Client: My target is an addiction module toxin of the RelE/StbE family from Thermodesulfobacteriota. The site spans helices, a strand and loops, and the binder is a nanobody.

Target: MIWRVEFDDRARKELRRLDRQAQANILRYLRDRICTPEDPRRFGDPLRKNMSGFWKYRTGPYRIICDIQECVVTVRIVRIGHRKNIYTT

Starting nanobody: QWQLVESGGGLVQAGGSLRLSCTASGFTFSDSRMGWYRQTAGNEREWVALILLSGTAYYADSVKGRFTISRDNAKNTVYLQMNSLKPEDTAVYYCTATVSDYLGYGIYSYWGQGTPVTVSS

Predicted starting complex, target first:
């Protein structure tokens, strides 16, 4: 089974606001590290409190918040942003 | 136009070998993650193998040790070497390419037309 990545509309808009190199790096990170047969949690940290149930990835100065949906083998990207702008963890 | 063309399928006896090829055009092959799926009649497509740009390969448990995926970026080609074939390997084999940044905003997969493989007992 290969894990799939899907983007919420908000996350897609947040990605589009980043410079082109950041977009490329984030998309390659998701494709090559997450869209594999291996557990998508292995690179992530679980979030707590008001974001309990979500997971966070780090790539360079950027953070990616996702919902890992086991039953449909899908990682749904809900937020993307610079670490300075990700204030709820 | 994005195109993937598979070849190398055919009829082979159990225990035999085949080498599938897939040639890509219309996108940057060296920036693509390549893979193989297979499909039997009445079933959904089943993942077989995946190769990253780095050359790291992954295999389904049913083919580990028998199948080898490889890529030749100079020829824009991915291969599937299938050894010790079993009747259960009978399927249509599809080449896939997964690219990031196709429109600058997403991850997309492209599929070939498929090449049939029949393994007789």
């Amino acid at each position: 089974m290969i894990w799939r990545v899907e983007f919420d509309d908000r996350a897609r808009k947040e990605l589009r606001r980043l410079d082109r190199q950041a977009q490329a790096n984030i998309l390659r990170y998701l494709r090559d590290r997450i869209c594999t047969p291996e557990d998508p949690r292995r690179f992530g940290d679980p979030l707590r409190k008001n974001m309990s149930g979500f997971w966070k990835y780090r790539t360079g100065p950027y953070r990616i918040i996702c919902d890992i949906q086991e039953c449909v083998v899908t990682v749904r990207i809900v937020r993307i942003g610079h670490r300075k702008n990700i204030y709820t963890t | 136009q994005w195109q993937l063309v598979e070849s190398g399928g055919g009829l082979v006896q159990a225990g035999g070998s085949l080498r599938l090829s897939c040639t890509a055009s219309g996108f940057t092959f060296s920036d693509s993650r390549m893979g193989w799926y297979r499909q039997t009649a009445g079933n959904e497509r089943e993942w077989v193998a995946l190769i990253l740009l780095s050359g790291t390969a992954y295999y389904a448990d049913s083919v580990k040790g028998r199948f080898t995926i490889s890529r030749d970026n100079a020829k824009n080609t991915v291969y599937l070497q299938m050894n010790s074939l079993k009747p259960e390997d009978t399927a249509v084999y599809y080449c896939t390419a997964t690219v990031s940044d196709y429109l600058g905003y997403g991850i997309y997969s492209y599929w070939g037309q498929g090449t049939p493989v029949t393994v007789s007992s």

Consultant: The site is rich in arginine, including target Arg12, Arg16, Arg28 and Arg31, with hydrophobic residues such as Ile2, Leu15 and Leu27 alongside. Numbering runs sequentially along each chain, without an antibody scheme. All structures and binding outcomes here are predictions, unsupported by experiment.

Client: What does changing nanobody arginine 33 to glycine do?

Consultant: Predicted binding is much stronger, and this mutant becomes the current lead. In CDR1, Arg33 lies against target Arg31 and hydrogen-bonds to the backbone of Arg31 and Cys35. Glycine gives up those bonds, but binder Leu50 and Leu52 now reach target Thr36, and binder Thr98 meets Cys35. Removing a bulky positive group probably lets the surfaces settle closer.

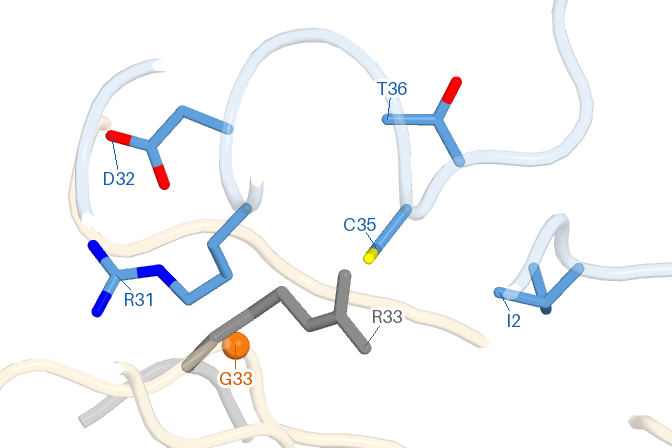
Arginine 33 (gray) to glycine (orange), with target residues in blue, including Arg31, Cys35 and Thr36. Each close-up shows one of several predicted models, with close polar atoms joined by dashes; the discussion ignores those that don't recur across predictions.

Client: And next door, serine 32 to arginine?

Consultant: The modelled interface deteriorates sharply. Ser32 only grazes target Arg31, whereas arginine puts a like charge beside it, suggesting repulsion. The new contacts of binder Leu52 and Thr98 also disappear. Serine stays.

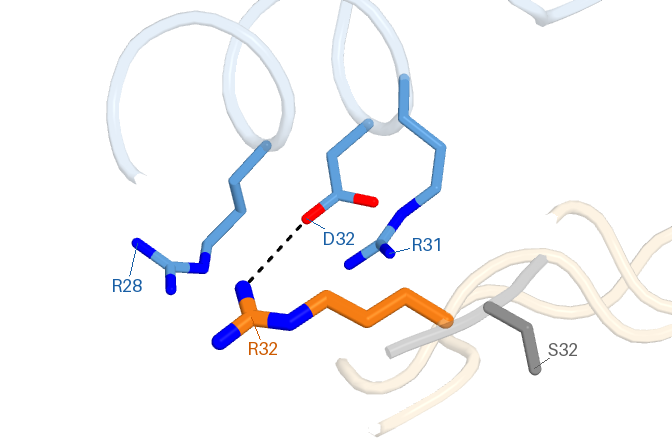
Serine 32 to arginine, with target Arg28, Arg31 and Asp32.

Client: What about tyrosine 105 to leucine, in CDR3?

Consultant: This substitution is computed to be favorable and joins the current lead. Leucine keeps the backbone hydrogen bond to target Arg12 and the contacts with Arg16 and Gln23, and adds Leu15. Its compact hydrophobic side chain may fit between these helical residues better than a ring.

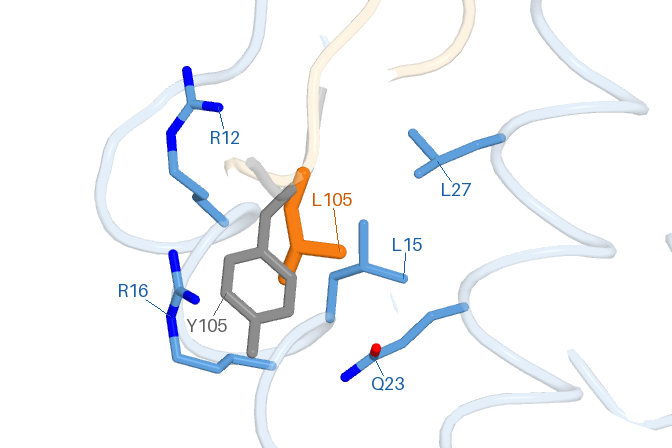
Tyrosine 105 to leucine, with target Arg12, Leu15, Arg16 and Gln23.

Client: How does tyrosine 102 to leucine fare?

Consultant: It is predicted to be neutral, so tyrosine remains. Tyr102, in CDR3, touches target Ala24 and Leu27 and hydrogen-bonds to Arg28. Leucine instead rests against target Arg20, Gln23 and Ala24, apparently an even trade.

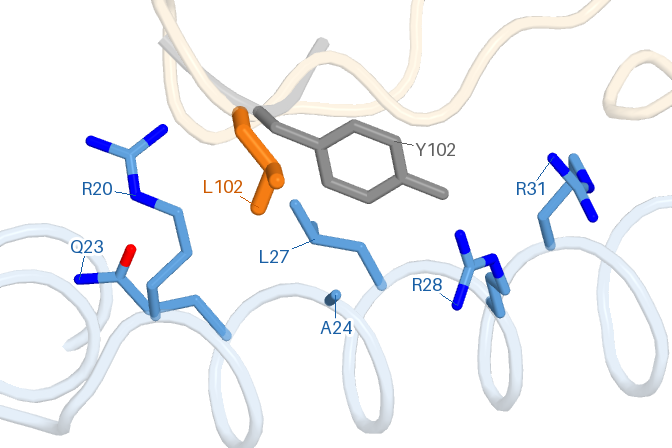
Tyrosine 102 to leucine, with target Arg20, Gln23, Ala24, Leu27 and Arg28.

Client: And tyrosine 58 to arginine, in CDR2?

Consultant: Predicted binding is about the same, and the current lead stands. Tyr58 covers the target loop from Thr36 to Glu38 and hydrogen-bonds to Glu38. Arginine forms a salt bridge with that glutamate but approaches target Arg42, so attraction and repulsion may cancel.

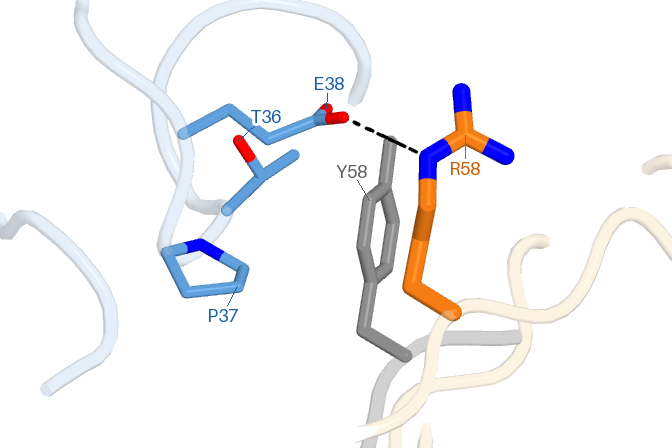
Tyrosine 58 to arginine, with target Thr36, Pro37 and Glu38.

Client: What happens with glycine 106 to lysine?

Consultant: The modelled interface is about as good as before, so glycine stays. Either residue at this CDR3 position only brushes target Phe7, Arg12 and Leu27. Binder Asp31 loses its salt bridge to target Arg28 without evident cost.

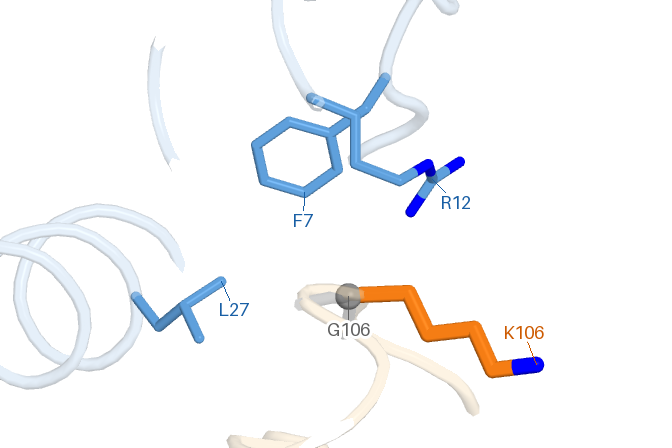
Glycine 106 to lysine, with target Phe7, Arg12 and Leu27.

Client: And glycine 104 to glutamine, in the same loop?

Consultant: This mutant is expected to be a stronger binder and becomes the current lead. Gly104 hardly reaches target Arg12 and Arg16, while Gln104 hydrogen-bonds to Arg12 through its backbone. Replacing flexible glycine may steady the loop in a shape suited to that bond.

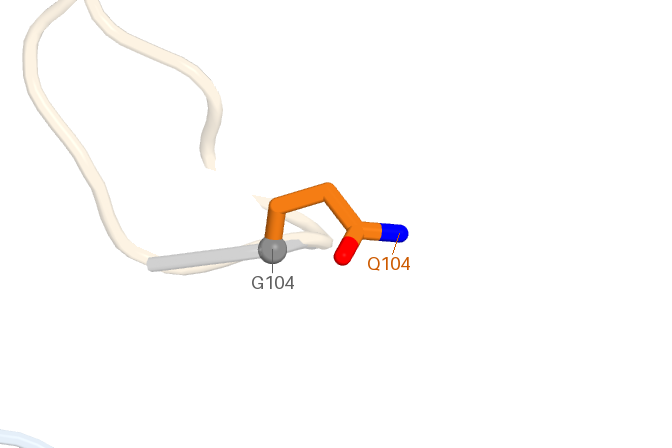
Glycine 104 to glutamine, with no target residue near enough to be drawn.

Client: What about leucine 105 to valine?

Consultant: Predicted binding is weaker, so leucine is kept. Valine retains the backbone bond to target Arg12 and still touches Leu15 and Arg16, but loses Gln23. It is probably too short to span the patch.

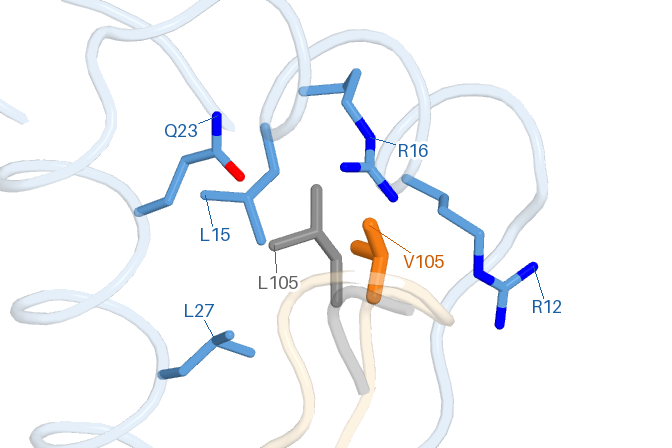
Leucine 105 to valine, with target Arg12, Leu15, Arg16 and Gln23.

Client: How about serine 100 to phenylalanine, also in CDR3?

Consultant: It is predicted to be strongly deleterious and is dropped. Serine's hydrogen bond to target Arg31 gives way to a ring lying against Leu27, Arg28 and Arg31. Meanwhile binder Tyr102 loses its hydrogen bond to target Arg28, and binder Tyr37 and Thr98 part from target Ile2 and Cys35. The ring may wedge the surfaces apart.

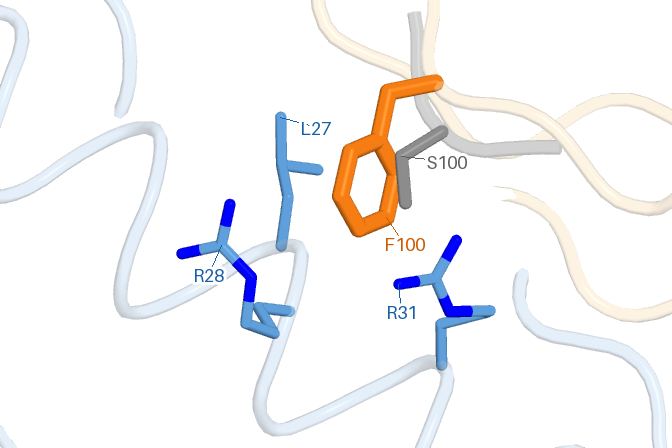
Serine 100 to phenylalanine, with target Leu27, Arg28 and Arg31.

Client: And glycine 33 to lysine?

Consultant: This mutant is expected to be a far weaker binder, so glycine remains. Gly33 has no steady target contact, while lysine restores the backbone bonds that arginine makes to target Arg31 and Cys35. Binder Thr98 loses Cys35, however, and binder Leu50 loses target Ile2. Long positive side chains here seem to cost more than their bonds return.

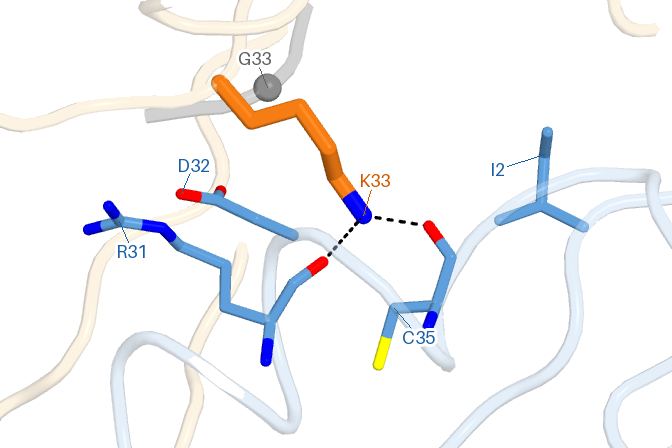
Glycine 33 to lysine, with target Ile2, Arg31, Asp32 and Cys35.

Client: What does serine 100 to isoleucine do?

Consultant: The modelled interface improves, making this the current lead. Like phenylalanine, isoleucine exchanges serine's hydrogen bond for contact with target Leu27, Arg28 and Arg31, but it spares the interactions that the ring disrupts, probably because it is smaller. Binder Leu103 also gains a backbone hydrogen bond to target Arg16.

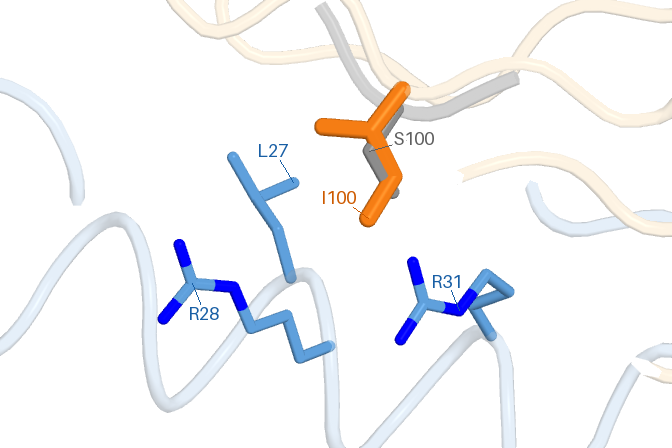
Serine 100 to isoleucine, with target Leu27, Arg28 and Arg31.

Client: And glutamine 104 to serine?

Consultant: It is computed to be neutral, and glutamine stays. Both make the backbone bond to target Arg12, suggesting that glutamine's amide is dispensable.

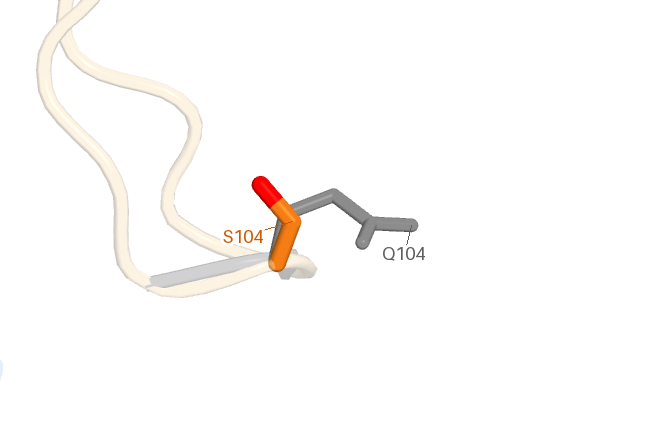
Glutamine 104 to serine, with no target residue close enough to appear.

Client: What about serine 109 to arginine?

Consultant: Predicted binding hardly changes, so serine is retained. Ser109, in CDR3, skims target Arg4. Arginine lies along target Ile2 and Arg4 and hydrogen-bonds to the backbone of Ile2 and Trp3. The contacts do not explain why this brings no gain.

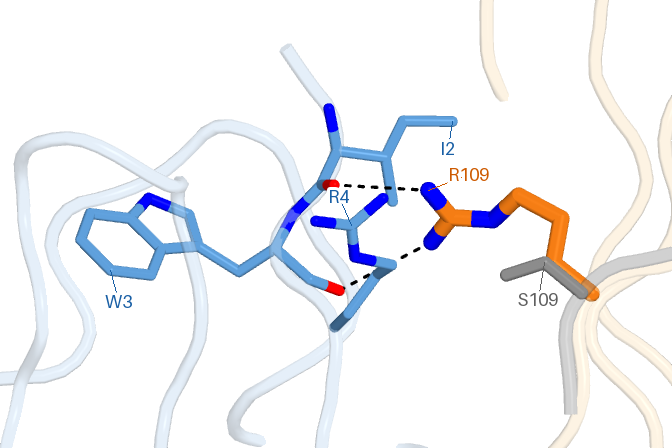
Serine 109 to arginine, with target Ile2, Trp3 and Arg4.

Client: How does glycine 106 to aspartate fare?

Consultant: The mutant is expected to bind about equally well and is not carried forward. Where glycine makes only glancing contact, aspartate forms a salt bridge with target Arg12. That may be offset as binder Leu103 loses its bond to target Arg16 and binder Ile107 leaves target Arg31.

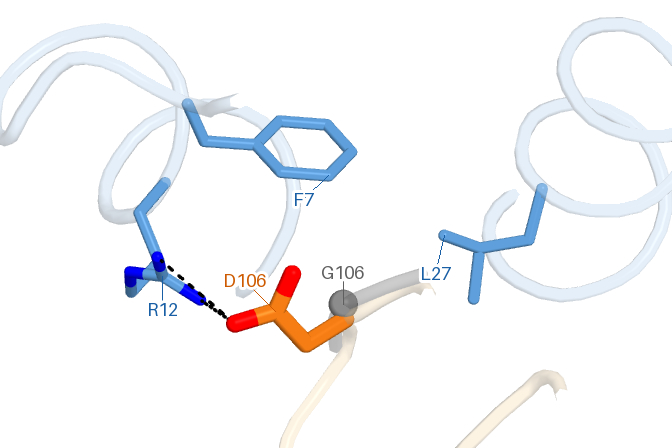
Glycine 106 to aspartate, with target Phe7, Arg12 and Leu27.

Client: And glutamine 104 to tyrosine?

Consultant: The substitution is predicted to be neutral, leaving glutamine in place. The backbone bond to target Arg12 persists, and the ring adds no steady contact.

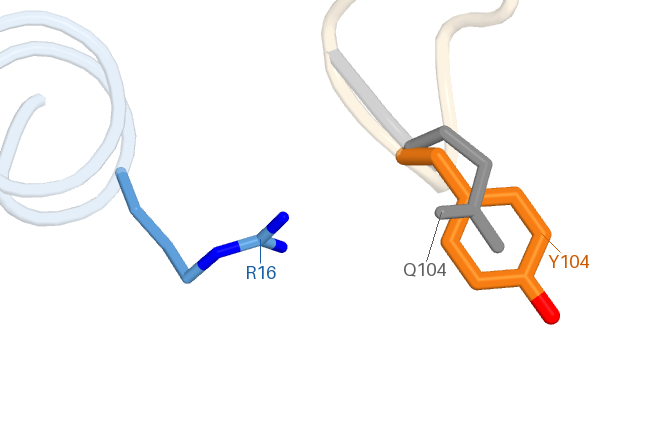
Glutamine 104 to tyrosine, with target Arg16.

Client: What happens with isoleucine 100 to asparagine?

Consultant: Predicted binding holds level, and isoleucine stays. Asparagine still touches target Leu27 and Arg31, loses Arg28, and hydrogen-bonds to the backbone of Leu27. Given serine and phenylalanine, medium size seems to matter more here than hydrophobicity.

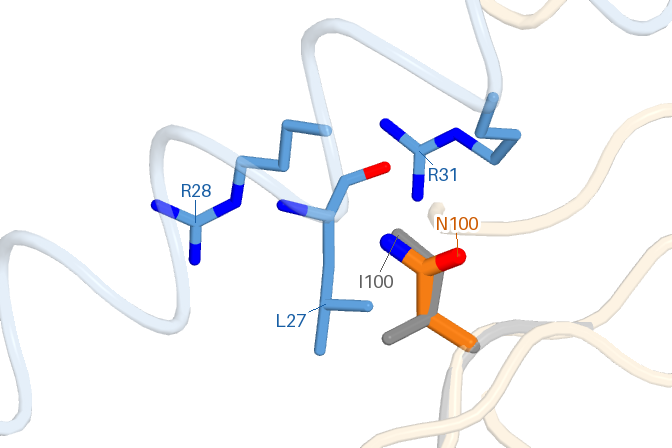
Isoleucine 100 to asparagine, with target Leu27, Arg28 and Arg31.

Client: And tyrosine 58 to leucine?

Consultant: The modelled interface neither improves nor deteriorates appreciably, so tyrosine remains. Leucine keeps target Pro37 but gives up Thr36 and Glu38, hydrogen bond included, which suggests that those contacts contribute little.

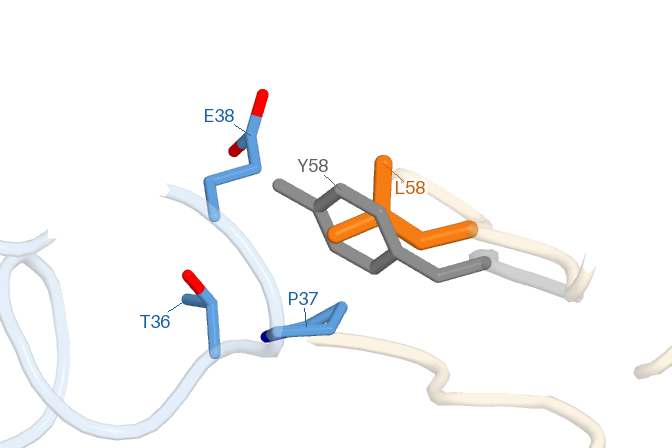
Tyrosine 58 to leucine, with target Thr36, Pro37 and Glu38.

Client: Which mutant ranks best overall?

Consultant: The one combining Gly33, Ile100, Gln104 and Leu105. Its predicted binding is far stronger than the starting nanobody's, and its interface is modelled with confidence.

Its sequence: QWQLVESGGGLVQAGGSLRLSCTASGFTFSDSGMGWYRQTAGNEREWVALILLSGTAYYADSVKGRFTISRDNAKNTVYLQMNSLKPEDTAVYYCTATVIDYLQLGIYSYWGQGTPVTVSS

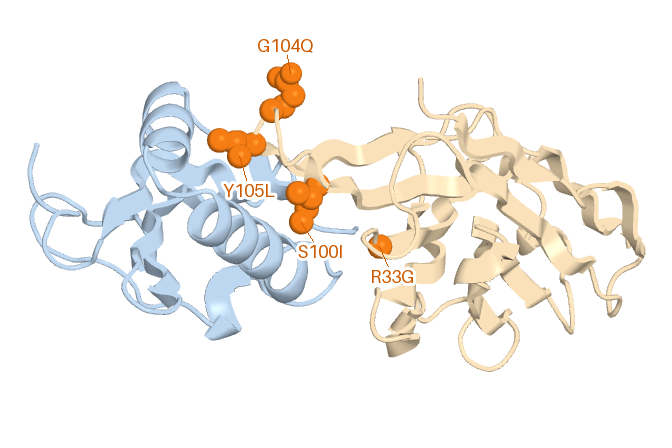
The whole final complex, with the target pale blue, the binder pale orange and side chains that differ from the start as orange spheres.

Client: So what does this target want from a binder?

Consultant: The predictions favor a CDR3 fitted closely to the target's helices. That means leucine at 105 rather than tyrosine or valine, and medium-sized isoleucine or asparagine at 100, against target Leu27 and Arg31. At 104, glutamine, serine and tyrosine all support the backbone bond to target Arg12. Binder Tyr37, Trp47 and Leu50 supply aromatic and hydrophobic cover around target Ile2, and glycine is favored at binder position 33. Positions 58, 102, 106 and 109 tolerate the substitutions tried, and new salt bridges at 58 and 106 bring no computed gain. The predictions argue most strongly against phenylalanine at 100 and long positive side chains at 32 or 33, beside target Arg31.